A binder for this site has to cover a largely greasy, helical surface while also accommodating the charged side chains around its edge. Burying nonpolar surface is generally favorable, but a polar group that gives up its water needs a new partner. The target is subunit IIB of a PTS mannose/fructose/sorbose transporter from an unclassified Clostridium, and the starting design is a 92-residue minibinder.

Target sequence: MGKIALCRVDYRLAHGQVAFTWVRALNAKKIVIFDNEVAKDKLSLKIMQTGMKGTKVVAYPIEKGVQEYMETKFGPGNIIVIFRNVENAYKAYQLGFKFNHLNVAQVPMEEGRRHVVATICLNDKEMEMLTELHNDGVDVYNHQTITDTKNSYETILKIMTK

Starting binder sequence: MDDFDFELMNEEEVKEEFKNLNEHAYRRMSDYMIDMMDEIDEYGEEEYRDVSEKFFRFLELILKELERRGKPEYRGLIREIRRFLRKWRERQ

Predicted starting complex, target first:
Amino acid sequence: MGKIALCRVDYRLAHGQVAFTWVRALNAKKIVIFDNEVAKDKLSLKIMQTGMKGTKVVAYPIEKGVQEYMETKFGPGNIIVIFRNVENAYKAYQLGFKFNHLNVAQVPMEEGRRHVVATICLNDKEMEMLTELHNDGVDVYNHQTITDTKNSYETILKIMTK
Amino acid sequence: MDDFDFELMNEEEVKEEFKNLNEHAYRRMSDYMIDMMDEIDEYGEEEYRDVSEKFFRFLELILKELERRGKPEYRGLIREIRRFLRKWRERQ
Repeated sequence: MGKIALCRVDYRLAHGQVAFTWVRALNAKKIVIFDNEVAKDKLSLKIMQTGMKGTKVVAYPIEKGVQEYMETKFGPGNIIVIFRNVENAYKAYQLGFKFNHLNVAQVPMEEGRRHVVATICLNDKEMEMLTELHNDGVDVYNHQTITDTKNSYETILKIMTK
Repeated sequence: MDDFDFELMNEEEVKEEFKNLNEHAYRRMSDYMIDMMDEIDEYGEEEYRDVSEKFFRFLELILKELERRGKPEYRGLIREIRRFLRKWRERQ
């Protein structure tokens, strides 16, 4: 029986810390990406897959990913779910993928966003989405690497409302 | 191939993917490839040993297609793949 060991927002998807740290730390069997663009990007998925040993990388359009979870629970073993951004995580949640935690690990600077902590920048709409998840009982936090400081939802909110 | 039974794209499949590769998709692919190569270089020799030989073979296929198409915007990625593969071969 599979277990969702980590739900992570990371614009790099299955690269960097996911590929070399979290997969090992969690003994992950599979990485599942919910992203409408990456799901049809065979070259990028092949690159991610060939960079892994012993861990399968799959991607789904968001609605199909939720359906696949309902049907299969993504199979046996520990599962890492990755969203490219906060909006994708929020959409998946609203469609029925009810995770109990969300690690907002890497969100780059873009127009309309402002700096929050070292690895994430957010706009007001993204913060509203995180607050809705938090109010529904989701443990929202920022934790880039295992050895880094973990930043709580309360810390993120405080910075965003200054 | 331990738990991951996976066929590499062949040369024709790579060519087909490049036919429909718009600028946005190219930048995404390029960023992923550069990021992965840099991580392998930076995190050191031990992490390097875990990388599938299929990754290096796939880089060779991508490089061949980038060189065949020869677009100016491919120059940076071509240079990085060549540097990385040369470094890998020297360690063999």

All structures here are computed, and each outcome is a prediction drawn from a modeled interface, with nothing measured. At the outset, the binder's second and third helices lie across the target's Phe20 and Ile47, while its first helix reaches the target's Leu43. Each variant is made from, and compared with, the best design so far, called the incumbent.

Leu21Tyr ranks higher than the starting design. In the loop before the binder's second helix, leucine only grazes the target's Leu43. Tyrosine rests against that leucine and hydrogen-bonds to the target's Asp41. A ring tipped with a hydroxyl seems suited to this boundary between greasy and charged surface. Although the binder's Glu17 loses its salt bridge to the target's Lys42, Tyr21 is carried forward.

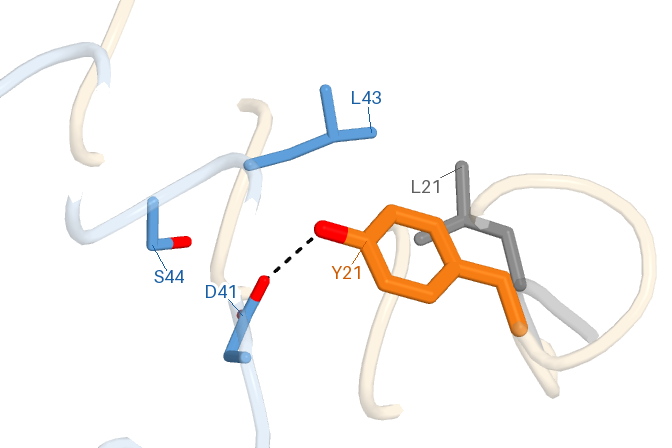
Leu21Tyr beside target Asp41, Leu43 and Ser44, with the old side chain gray, the new one orange and target residues blue. Dashes in these pictures mark polar contacts in a single prediction; only those that persist from model to model count as bonds in the text.

Met29Ile ranks far higher and joins the incumbent. Methionine at this second-helix position touches the target's Ile47; isoleucine keeps that contact and adds the target's Ser44. The binder also resettles, and its Tyr32 gains a hydrogen bond to the backbone of the target's Ala14. The stiffer, branched side chain may help seat the whole helix.

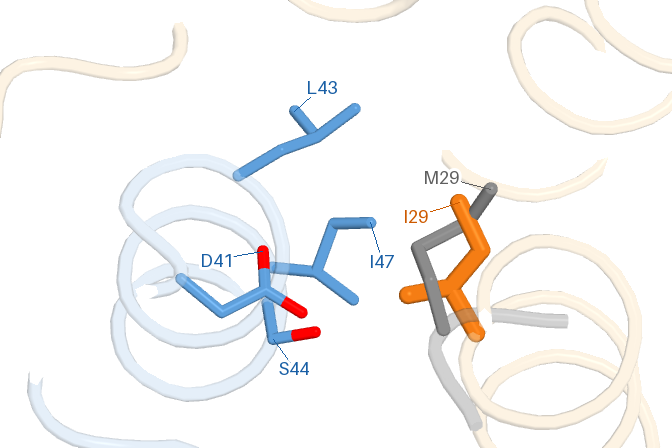
Met29Ile with target Asp41, Leu43, Ser44 and Ile47.

With Arg28Glu, the design ranks far lower. Arginine, on the second helix, forms a salt bridge with the target's Asp41, whereas glutamate finds no lasting partner. Reversing the charge removes an attraction and probably adds repulsion from the aspartate.

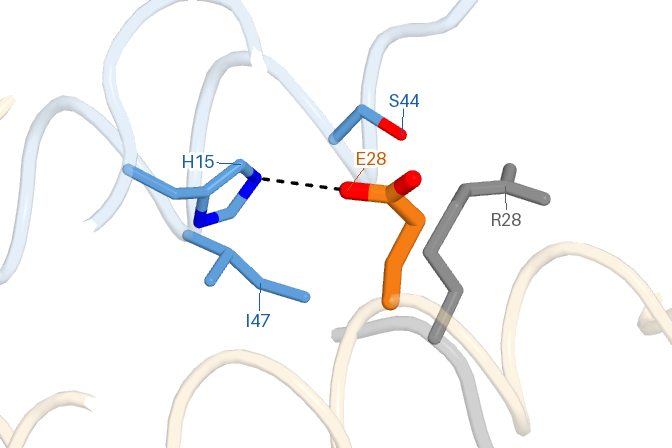
Arg28Glu near target His15, Ser44 and Ile47, with the old binder superimposed on the new pose.

Phe4Leu + Arg28Glu + Glu39Asp also ranks far lower. In the binder's N-terminal loop, leucine loses phenylalanine's contact with the target's Lys46, and the Arg28 salt bridge disappears again. On the second helix, Glu39 pairs with the target's Arg12 and hydrogen-bonds to its His15 and Gly16 backbone; the shorter aspartate merely rests against Gly16 and Phe20. Since Arg28Glu is so costly alone, the other mutations cannot be judged here.

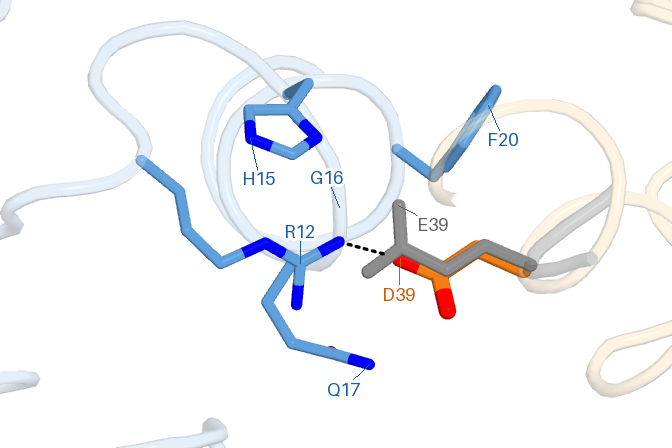
Glu39Asp among target Arg12, His15, Gly16, Gln17 and Phe20.

Phe18Leu + Tyr32Phe + Met36Ile falls far below the incumbent. No reliable binding arrangement emerges, so only the old contacts can be read. Phe18, on the first helix, covers the target's Leu43. On the second, Tyr32 bonds to the target's Ala14 backbone and Met36 lies over its Gly16, Phe20 and Gly51. The substitutions all preserve hydrophobic character but alter shape or hydrogen bonding, and the blame cannot be divided.

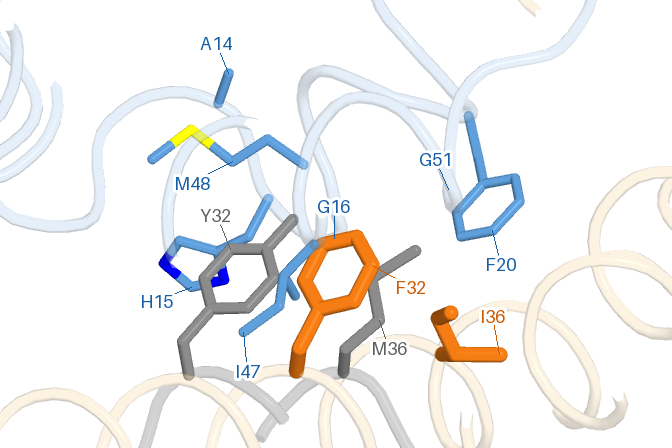
Tyr32Phe and Met36Ile with target Ala14, His15, Gly16, Phe20, Ile47, Met48 and Gly51.

Phe4Tyr ranks far lower as well. With the added hydroxyl, the ring leaves the target's Lys46 for Lys56, and the binder's Phe6 loses touch with the target's Thr50. The N-terminal loop may be easily displaced, though these changes hardly explain so large a drop.

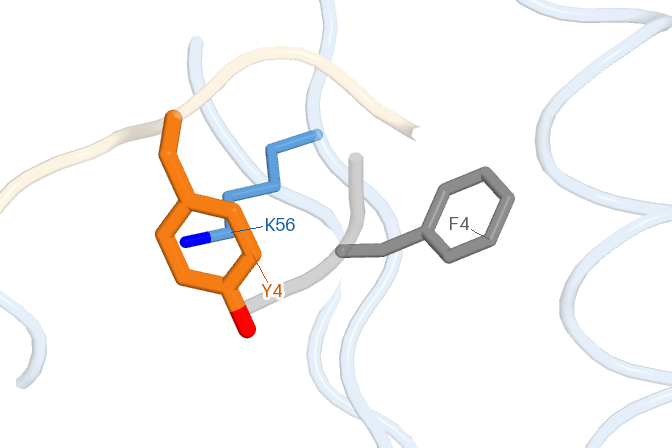
Phe4Tyr near target Lys56, with the old binder overlaid on the new pose.

Arg28Leu lands far lower in the ranking. Leucine trades the Asp41 salt bridge for contacts with the target's His15, Ser44, Ile47 and Met48. The binder moves, however, and its Tyr21 loses hold of both Asp41 and Leu43 on the target. Together with the glutamate result, this suggests that arginine helps maintain a favorable arrangement, which new greasy contacts do not replace.

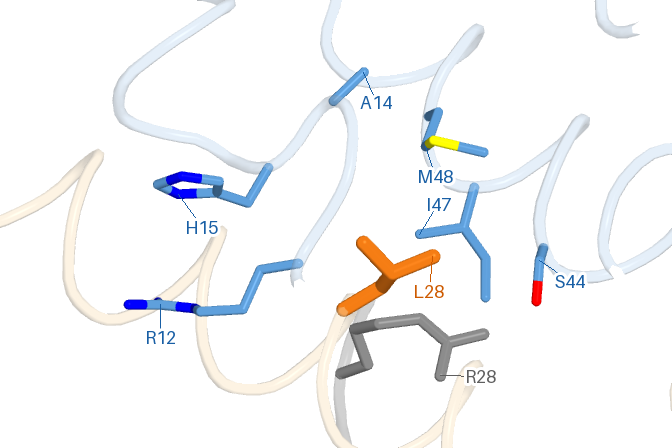
Arg28Leu with target Arg12, Ala14, His15, Ser44, Ile47 and Met48, the old binder aligned to the new pose.

Glu7Asp + Met36Phe + Glu39Asp ranks higher, and all three mutations enter the incumbent. Loop position 7 has no persistent target contact with either side chain. Phe36 keeps methionine's contacts with the target's Gly16, Phe20 and Gly51 and extends to His15 and Met52. Asp39 gives up glutamate's salt bridge and hydrogen bonds and leans on the target's Phe20. Glycines leave room on a helix surface, so a ring filling that space is a plausible source of the gain, but no variant isolates it.

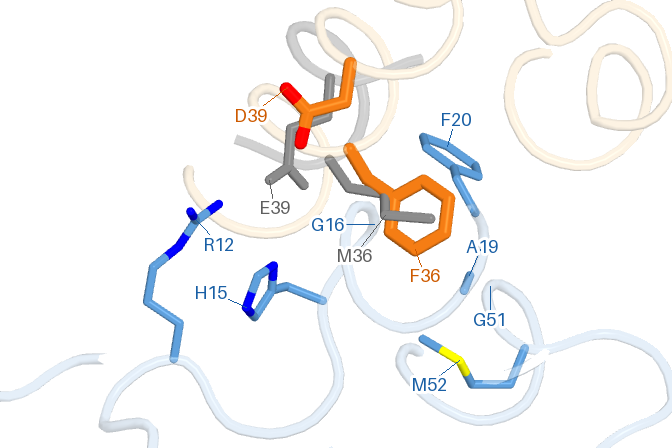
Met36Phe and Glu39Asp against target Arg12, His15, Gly16, Ala19, Phe20, Gly51 and Met52.

On its own, Tyr32Phe ranks far lower. The tyrosine nestles among the target's Ala14, His15, Ile47 and Met48 while hydrogen-bonding to the Ala14 backbone. Phenylalanine lacks only the hydroxyl, yet the complex can no longer be modeled with confidence. In this setting, that bond appears to help fix the helix in place.

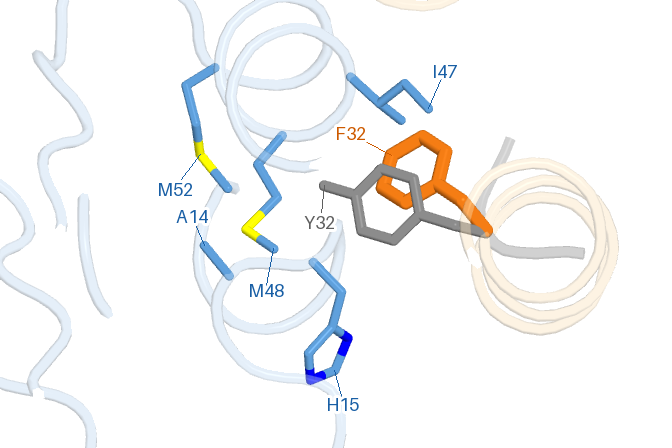
Tyr32Phe with target Ala14, His15, Ile47, Met48 and Met52.

Asp39Tyr, too, ranks far below the incumbent. Tyrosine touches the target's Phe20 just as aspartate does, but the binder changes position. In the loop after the second helix, Glu45 leaves the target's Phe20, Glu47 loses its salt bridge to the target's Arg24, and Tyr48 leaves the target's Ala19. Here the larger ring seems to unsettle its neighbors without finding a new partner.

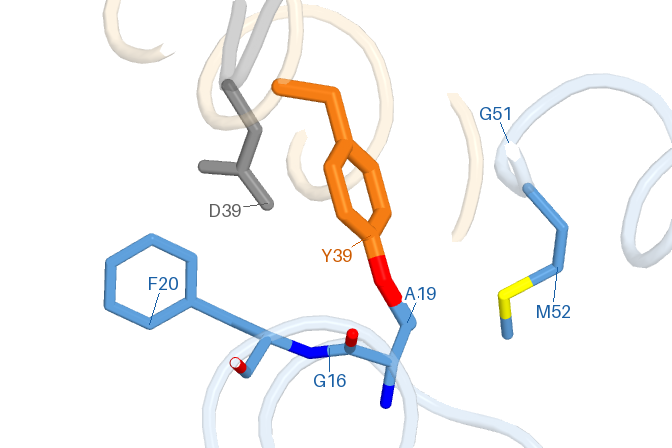
Asp39Tyr near target Gly16, Ala19, Phe20, Gly51 and Met52, with the old binder superimposed on the new pose.

His24Arg sends the design far lower. Neither side chain at this second-helix position makes a sustained contact with the target, so local contacts offer no explanation. The effect may be indirect, since the binder's Tyr32 loses its backbone hydrogen bond and its contacts with the target's Ala14 and His15.

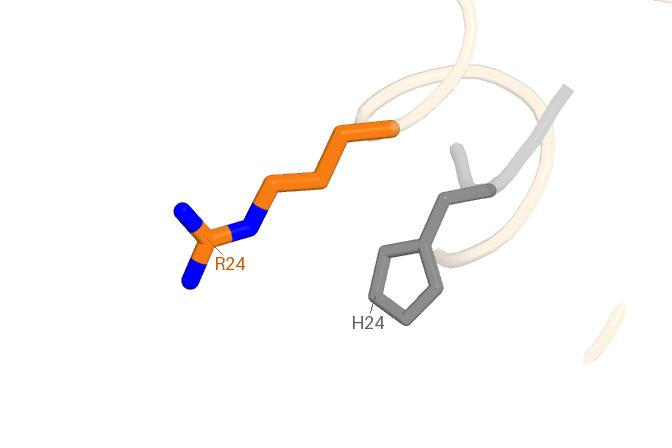
His24Arg, with no target residue near enough to be drawn.

Met1Ile + Tyr32Phe + Ile40Ala ranks lower. The binder's first residue stays clear of the target, and alanine, near the end of the second helix, still touches the target's Phe20 as isoleucine does. This time Phe32 keeps the ring's contacts and loses just the hydrogen bond, while the third helix's Val51 and Lys54 part from the target's Gly51 and Thr50. The missing bond may contribute, but it is unclear why the drop is milder than for Tyr32Phe alone.

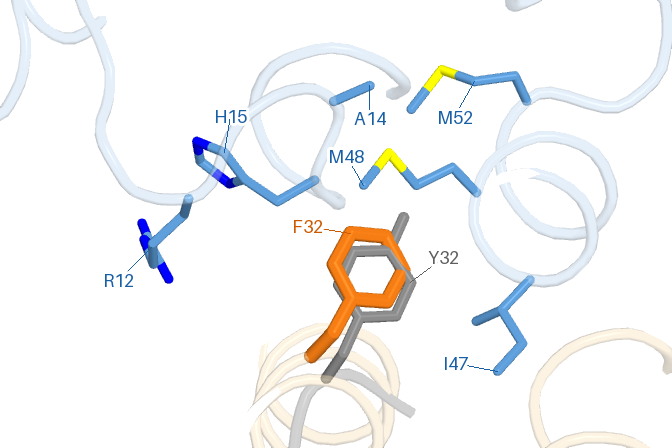
Tyr32Phe amid target Arg12, Ala14, His15, Ile47, Met48 and Met52.

For Phe36Tyr, the ranking is far lower, and the model finds no dependable placement for the binder. Phenylalanine sits against the target's His15, Gly16, Phe20, Gly51 and Met52. In so close a fit, an added hydroxyl probably lacks either room or a hydrogen-bonding partner.

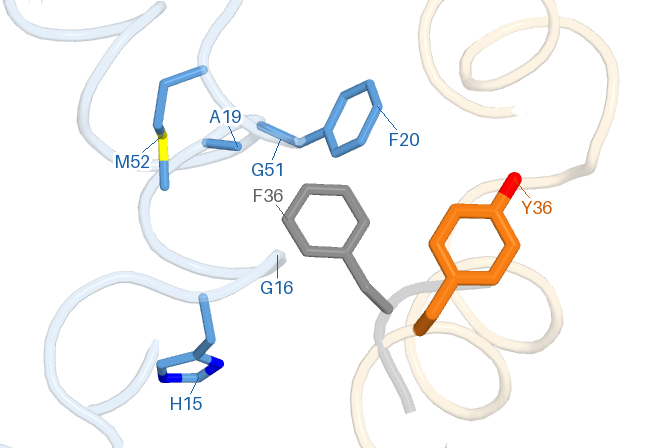
Phe36Tyr with target His15, Gly16, Ala19, Phe20, Gly51 and Met52.

Ala25Gln + Tyr32Phe + Asp39Tyr ranks about level with the incumbent, which stays in place. On the second helix, Gln25 brushes the target's Asp41, where alanine has no contact. Phe32 retains its ring contacts without the hydrogen bond, and Tyr39 now reaches the target's Gly16 and Gln17 as well as Phe20. The binder's Phe4 also gains the target's Lys42 and Leu43. Two mutations that are each very costly alone are thus tolerated in this combination. The new contacts may compensate, so neither the Tyr32 hydroxyl nor a small residue at position 39 is an absolute requirement.

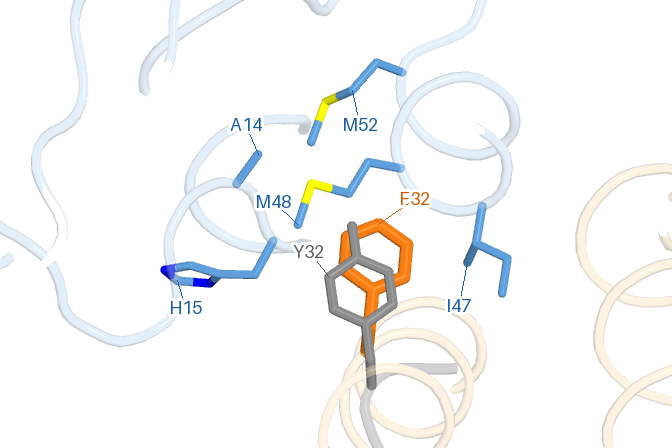
Tyr32Phe alongside target Ala14, His15, Ile47, Met48 and Met52.

Glu45Leu ranks far lower. This loop glutamate lies against the target's Phe20 and forms a salt bridge with its Arg24. Leucine touches both but cannot pair with the charge, and the binder's Tyr48, Val51 and Lys54 lose contacts too. Polar contacts gained by the binder's Asp35 and Asp39 do not make up the loss, suggesting that this edge calls for an acid.

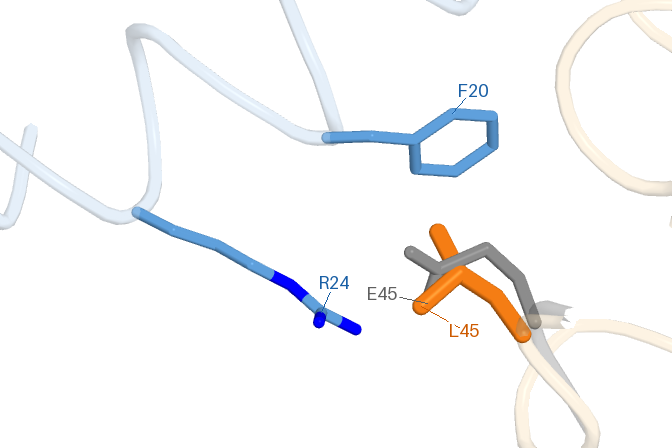
Glu45Leu beside target Phe20 and Arg24.

The best design overall carries Glu7Asp + Leu21Tyr + Met29Ile + Met36Phe + Glu39Asp. It ranks far higher than the start, and its interface is predicted with confidence.

Final binder sequence: MDDFDFDLMNEEEVKEEFKNYNEHAYRRISDYMIDFMDDIDEYGEEEYRDVSEKFFRFLELILKELERRGKPEYRGLIREIRRFLRKWRERQ

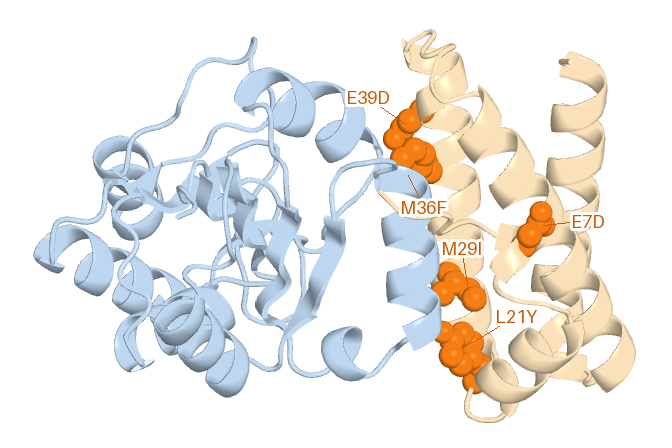
The final complex, with the target pale blue, the binder pale orange and the side chains that differ from the start as orange spheres.

The predictions favor a closely fitted nonpolar center. The binder's Ile29, Met33, Phe55 and Phe58 surround the target's Ile47, with branched isoleucine preferred to methionine at position 29. Position 36 is well served by a plain phenyl ring over the target's Gly16, Phe20 and Gly51. Tyrosine is favored where its hydroxyl has a partner: at position 21, facing the target's Asp41, and at position 32, facing the Ala14 backbone.

At the rim, the predictions favor an acid at binder position 45 opposite the target's Arg24, which also pairs with the binder's Glu47. They favor keeping Arg28, although its salt bridge to Asp41 is not a feature of the final model. The changes to avoid are replacing Arg28 or Glu45 with leucine, reversing the charge at 28, adding a hydroxyl to Phe4 or Phe36, and putting arginine at binder position 24. Removing the Tyr32 hydroxyl or enlarging Asp39 to tyrosine is also disfavored when done alone, so changes at those positions need to be judged in combination.